# Nanobody variants against a bacterial DUF7768 domain-containing protein

Target, a bacterial DUF7768 domain-containing protein: MKRIFVCSPFAGDIARNVKVAEALCRRVMRNGHAPFAPHLLYPTFTDDSVPEQRETGIACGLAYMECCDEVWAFTGNGISSGMRLELDRAGQLGKPILEIAEV

Starting nanobody, numbered sequentially along the chain: EVQLVESGGGLVQPGGSLTLSCAASGSVSSIYSMAWYRQAPGKKRELVAEIFSSGVTLYMDSVKGRFTISRDNAKNSVYLQMNSLRAEDTAVYYCAAFRFDPHFDETEHWGQGTLVTVSS

Predicted structure:
């Protein structure tokens, strides 16, 4: 079972973006892998409107990316700033990136 | 503080090729990715291709296999090689650069655009 970092938008239309992230996580599970979606996890106990909490949440997600085997990125609606940060780190860590246009 | 200068646009026949160039100057050391966007009349500006400082590249589906993004770190320049051009590729093409500060706040920079016209 591979560990898959789920990379998709969160900010903006949060309700829609959460549904997309959930669908991507379900797709990871159907492929026999374990999804990790920091943007579904950290906002439940951090406040992104507080700069220090936003920074800590981002740093926590990036720390766990080191333990992931692959990054699966939903690029169908473009690439958000949070996604760019995560994709750059994935490249630095040498993690394979799977682009997904539709969920 | 970051200036982007695009070049290479023009008129080309269907099936033809064109290379776009974008040179970045100013505070370029903190740029973590550069991208090409395009906007056709009456349409939203859309991402065409992006290249990260790590070497990761991403493409929109309709240009995969036809377009190649590349960069020259020594010249702080990014290129878009466009092959097998179609009428639907007609648009103003914009170079963009993205920077993060230490607090993960993103700043975006845009060029003025270069027109690509594909017609017979």
């Amino acid at each position: 079972m591979k560990r898959i970092f789920v990379c998709s938008p969160f900010a903006g239309d949060i309700a829609r973006n959460v549904k997309v992230a959930e669908a991507l996580c379900r797709r990871v599970m159907r492929n026999g892998h374990a999804p990790f979606a920091p943007h579904l996890l950290y906002p439940t106990f951090t406040d992104d409107s507080v700069p220090e909490q936003r920074e800590t949440g981002i740093a926590c997600g990036l720390a766990y990316m080191e333990c992931c085997d692959e990054v699966w990125a939903f690029t169908g609606n473009g690439i958000s700033s949070g996604m760019r940060l995560e994709l750059d780190r994935a490249g630095q860590l040498g993690k394979p990136i799977l682009e997904i246009a539709e969920v | 503080e970051v200036q982007l200068v695009e070049s290479g646009g023009g008129l080309v026949q269907p099936g033809g090729s064109l290379t776009l160039s974008c040179a970045a100057s100013g505070s370029v050391s903190s740029i973590y990715s550069m991208a090409w966007y395009r906007q056709a009349p009456g349409k939203k500006r859309e991402l065409v291709a992006e290249i990260f400082s790590s070497g990761v590249t991403l493409y929109m589906d309709s240009v995969k296999g036809r377009f190649t993004i590349s960069r020259d770190n020594a010249k702080n320049s990014v290129y878009l090689q466009m092959n097998s051009l179609r009428a639907e590729d007609t648009a103003v093409y914009y170079c963009a650069a993205f920077r993060f500060d230490p607090h993960f706040d993103e700043t975006e920079h845009w060029g003025q655009g270069t027109l690509v016209t594909v017609s017979s």

All structures and effects on binding below were predicted by computation, so they are plausible estimates rather than measurements.

Step 1. The binder changes E50M and F52R, both in CDR2, together ranked far below the starting sequence. E50 had formed a salt bridge with target R84, and F52 had lain against target R84, L87 and D88. The variant could not be placed reliably. Removing an acid while adding a positive charge near R84 probably made a poor match, though the two effects were not separated.

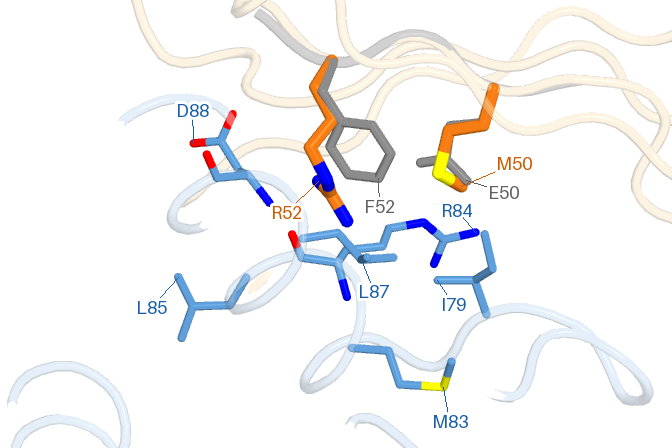
E50M and F52R laid onto the earlier pose near target R84, L87 and D88, with old side chains gray, new ones orange and target residues blue. In every panel, a dashed line is a polar contact in that particular model; the description keeps to bonds found in a majority of the models.

Step 2. S53H in CDR2 and D105E in CDR3 were jointly predicted to be beneficial, and the variant became the parent sequence. S53 had hydrogen-bonded to target D88, which histidine only grazed, while the longer acid at 105 kept the salt bridge to target R54. Binder F100 gained packing against target R84 as binder Y32 lost it. These contacts did not reveal which change was responsible.

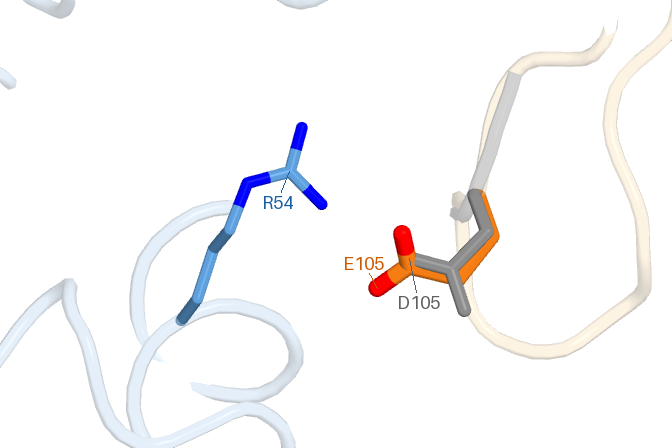
D105E beside target R54.

Step 3. Combining P102S with E105D in CDR3 lowered the ranking. P102 had brushed target E55, whereas serine made no consistent contact, and either acid at 105 paired with target R54. Losing proline may have loosened the loop, or the shorter acid may have reached R54 less comfortably.

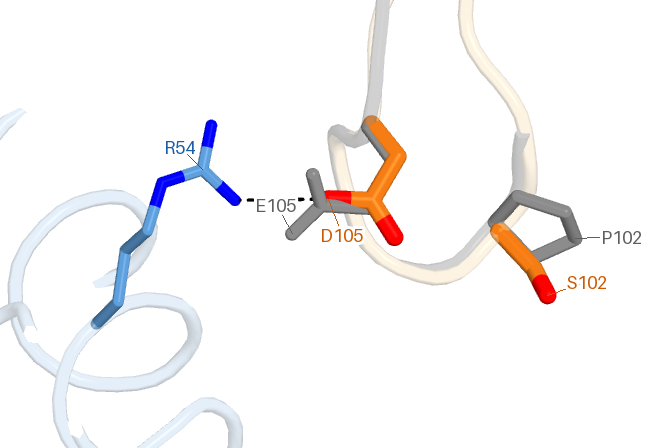
P102S and E105D with target R54.

Step 4. F104W, in CDR3, was expected to hurt binding. Phenylalanine had packed against target E55, I58, A59 and L85, with a backbone hydrogen bond to target R54. Tryptophan kept all of these and reached target L62, while binder S54 gained a hydrogen bond to the backbone of target D88. The contacts did not explain the decline, although the bulkier ring may have fitted less easily between the helices.

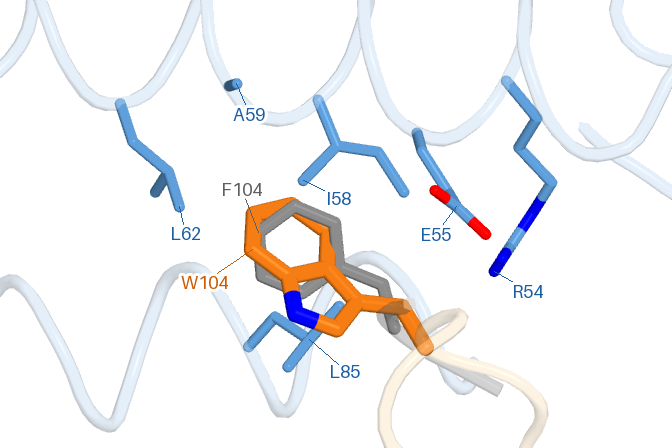
F104W among target R54, E55, I58, A59, L62 and L85.

Step 5. The CDR2 change S54N was predicted to be strongly deleterious. Serine had sat against target G91, and with asparagine no dependable binding arrangement emerged. Glycine lets a partner come very close to a helix backbone, so there may have been little room for a larger side chain.

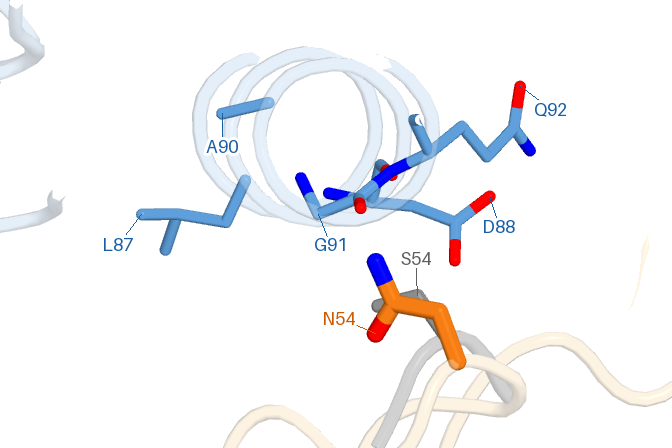
S54N laid onto the earlier pose near target D88, G91 and Q92.

Step 6. E50M on its own ranked lower than the parent sequence. The salt bridge and packing between E50 and target R84 disappeared, and the binder adopted a different pose with methionine against target L85. Methionine offers similar length without the charge, which suggested that pairing with R84 helped to orient the binder.

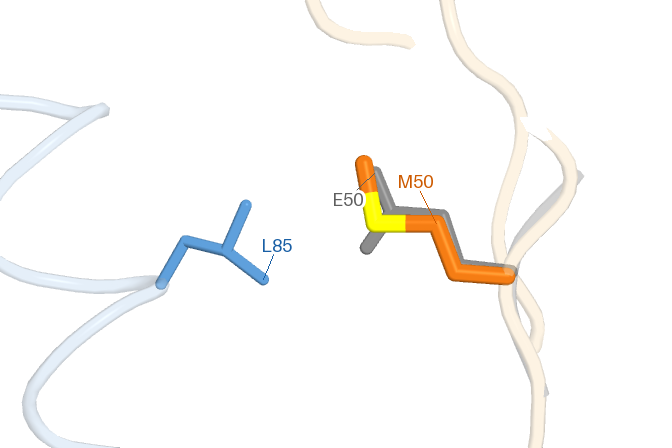
E50M near target L85, with the old binder laid onto the new pose.

Step 7. With L58H in CDR2, the ranking fell sharply. Leucine had rested on target I79 and E99, and the histidine variant had no convincing placement. A flat, polar imidazole was probably a poor substitute for an aliphatic side chain against the hydrophobic I79.

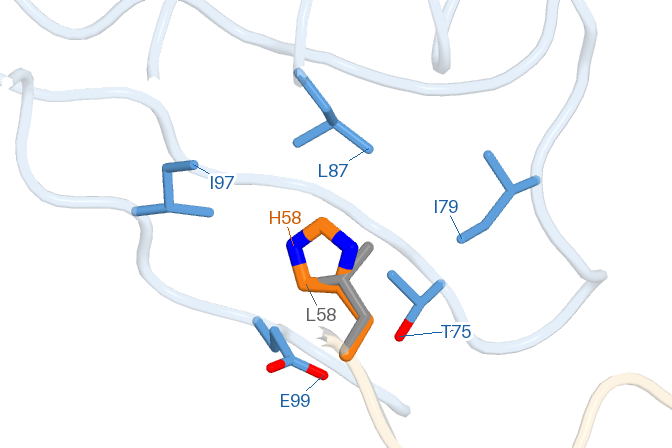
L58H laid onto the earlier pose near target T75, I79 and E99.

Step 8. V56S, also in CDR2, was expected to hurt binding badly. Valine had packed against I97 on a target strand, but with serine the whole complex became uncertain. The small hydroxyl side chain presumably could not supply the nonpolar surface that had covered this isoleucine.

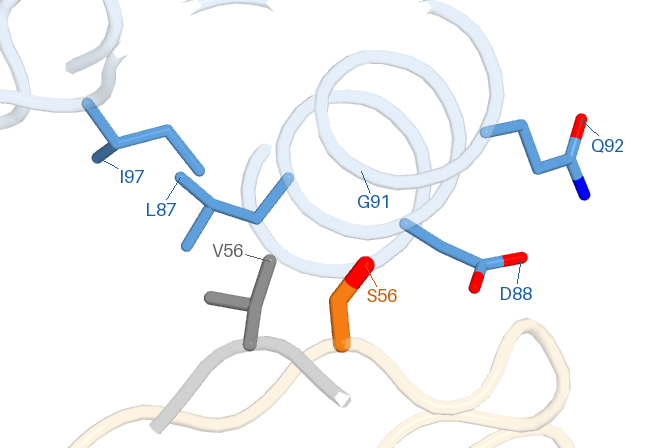
V56S with target L87, G91 and I97.

Step 9. H53S, a return to the starting residue, ranked higher and was carried forward. Both side chains made only marginal contact with target D88 in this comparison, so the contacts gave no clear reason, though serine had hydrogen-bonded to D88 in the starting model. The new parent sequence differed from the start by D105E alone, which identified that change as the favorable part of step 2.

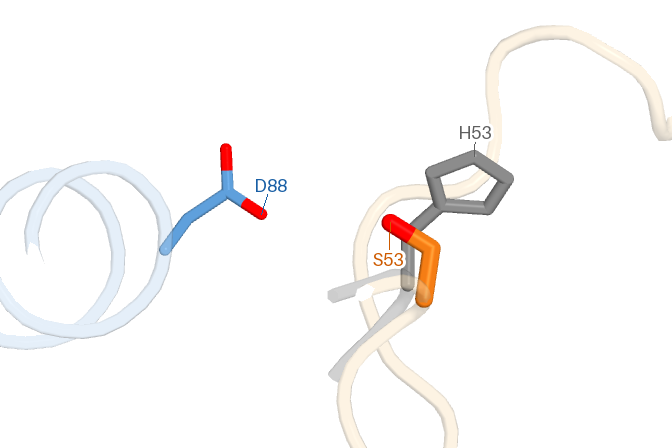
H53S beside target D88.

Step 10. In CDR1, S33D ranked far lower than the parent sequence. Serine had only skimmed target R84, and the aspartate variant could not be positioned with confidence. Although an acid can pair with arginine, binder E50 and E106 already did so here, and a further negative charge may have repelled them or been buried without a partner.

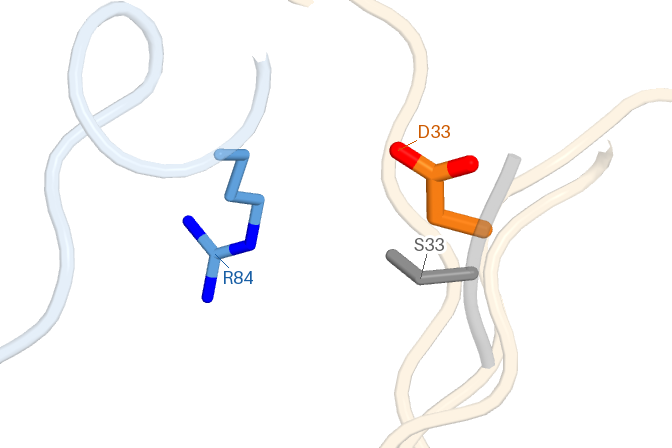
S33D beside target R84.

Step 11. S54R was predicted to be deleterious. In place of the serine contact with target G91, the arginine lay against target A101 in an altered pose. As with asparagine, this suggested that the original arrangement suited a small residue. Size alone did not explain why arginine fared less badly.

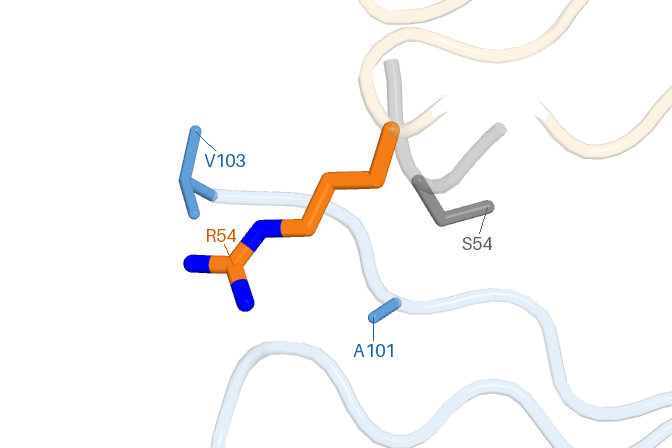
S54R near target A101 and V103, with the old binder laid onto the new pose.

Step 12. T57I, in CDR2, was expected to help and entered the parent sequence. Threonine and isoleucine alike scarcely reached target E99, but binder S54 gained a hydrogen bond to the backbone of target D88. The benefit may therefore have been indirect, with a more hydrophobic, still beta-branched residue adjusting how CDR2 sat.

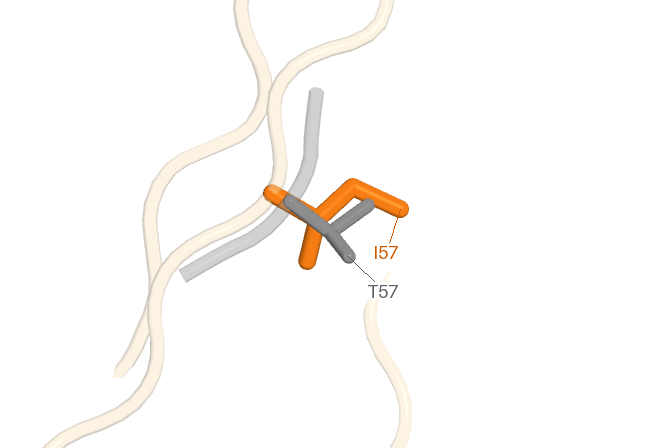
T57I, with no target residue close enough to be drawn.

Step 13. The CDR3 pair F100N and E106W was predicted to be severely deleterious. F100 had covered target S81, R84 and L85, while E106 had touched S81 and formed a salt bridge with R84. No reliable pose remained. The variant gave up both an aromatic surface and a complementary charge on the same helix, and either loss, or the bulk of tryptophan, could have been responsible.

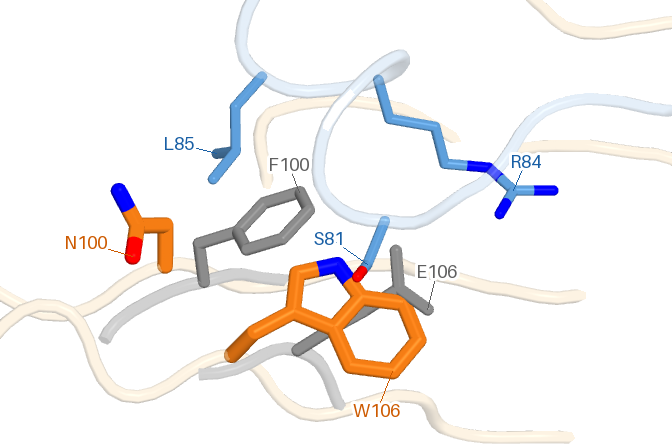
F100N and E106W with target S81, R84 and L85.

Step 14. V56W ranked below the parent sequence. Tryptophan kept the contact with target I97 and added target L87, while binder Y32 and L58 picked up target R84 and T75, respectively. However, binder L47 left target I79, and binder S53 and S54 lost hydrogen bonds to target D88. The large ring seemed to gain its contacts by displacing other parts of the interface.

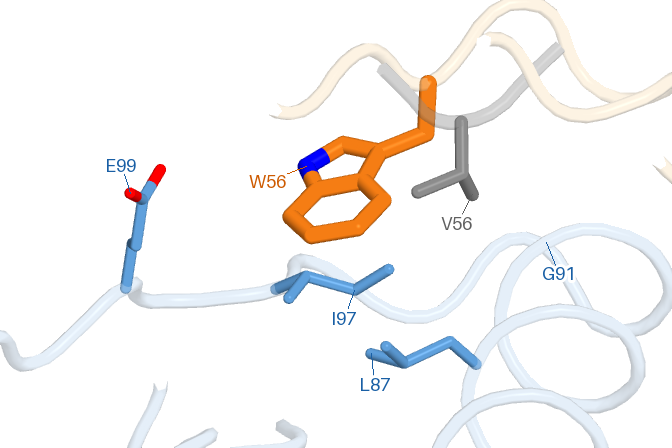
V56W among target L87, G91, I97 and E99.

Step 15. L58I was predicted to be beneficial and was kept in the parent sequence. The binder's new isoleucine retained the packing against target I79 and E99 and extended it to target T75. Binder E50 and F52 also came into contact with I79. Moving the branch nearer the backbone preserved the hydrophobic character lost in step 7 and apparently gave a closer fit around this target loop.

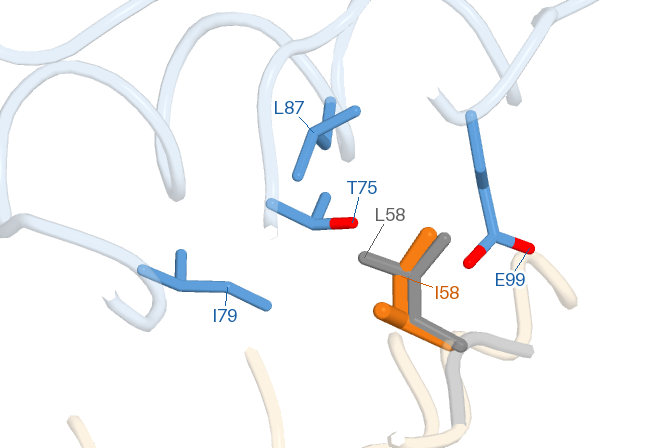
Binder L58I among target T75, I79, L87 and E99.

Step 16. V56I was expected to hurt. Isoleucine still met target I97 and also reached target G91, but binder S54 lost its packing against target D88. Taken with the serine and tryptophan variants, this suggested that position 56 needed a hydrophobic residue yet had little room for even one extra carbon.

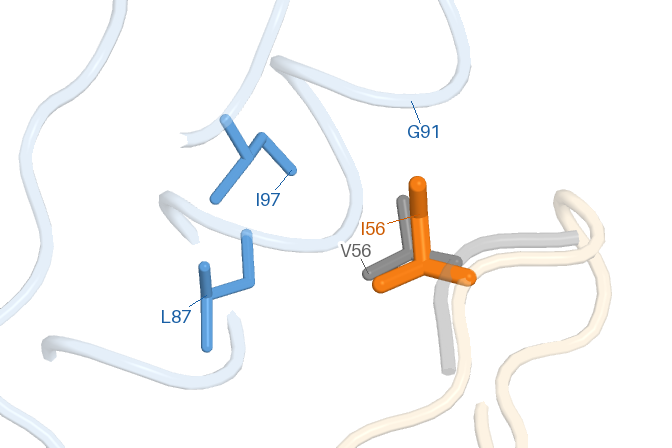
V56I with target L87, G91 and I97.

Step 17. F104Y was predicted to be neutral, and the parent sequence kept phenylalanine. Both rings lay against target E55, I58, A59, L62 and L85, and the backbone hydrogen bond to target R54 persisted. The site appeared to accommodate the added hydroxyl without gaining anything from it.

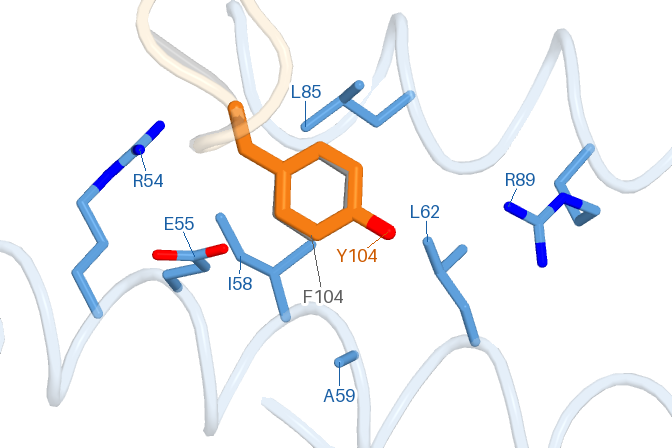
F104Y among target R54, E55, I58, A59, L62, L85 and R89.

Step 18. F52P ranked much lower than the parent sequence. Phenylalanine had spanned target I79, R84, L87 and D88, and the proline variant yielded no trustworthy complex. Proline removed that broad aromatic face and may also have distorted the CDR2 backbone.

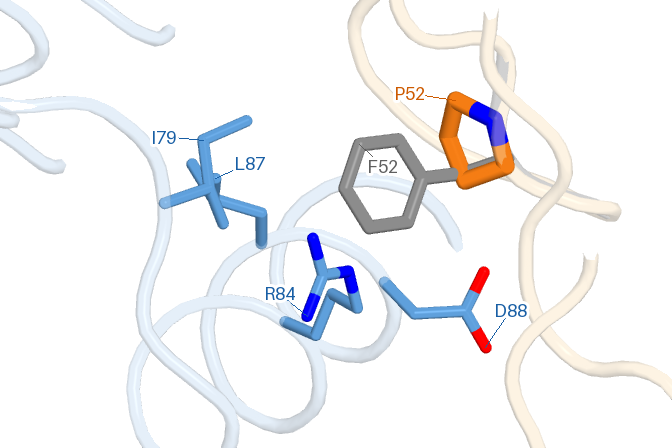
F52P laid onto the earlier pose near target I79, R84, L87 and D88.

The best design was the variant from step 15, carrying T57I, L58I and D105E. It ranked far above the start, and its interface was predicted with confidence.

Final sequence: EVQLVESGGGLVQPGGSLTLSCAASGSVSSIYSMAWYRQAPGKKRELVAEIFSSGVIIYMDSVKGRFTISRDNAKNSVYLQMNSLRAEDTAVYYCAAFRFDPHFEETEHWGQGTLVTVSS

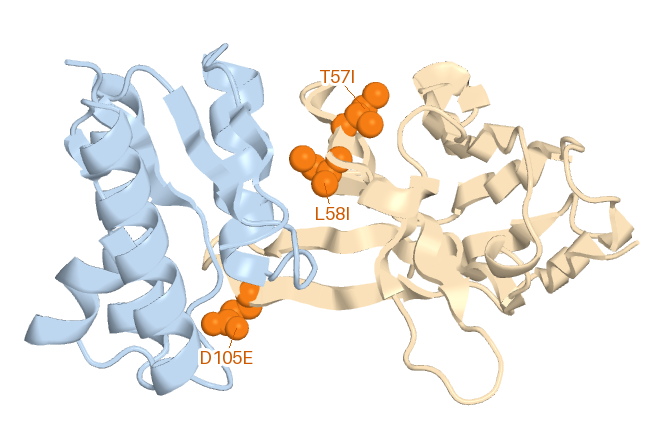
The whole final complex, with the target pale blue, the binder pale orange and the side chains changed by T57I, L58I and D105E as orange spheres.

Overall, the predictions favored a binder that surrounded target R84 with acids and aromatic rings. Binder E50 and E106 supplied salt bridges, Y37 a hydrogen bond, and F52, F98 and F100 the packing. In CDR3, they favored phenylalanine or tyrosine at 104 against target I58, A59, L62 and L85, and glutamate over aspartate at 105 opposite target R54.

In CDR2, the preferred residues were small serines at 53 and 54 beside target D88 and G91, valine at 56 against target I97, and isoleucine at 58 against target T75, I79 and E99. Isoleucine was also favored at 57, probably in a supporting role.

The predictions argued against removing the binder's charge at 50, adding an acid at 33, placing proline at 52, or making 56 or 58 polar. They also disfavored larger residues at 54 and 56 and tryptophan at 104, even where the extra bulk reached more of the target.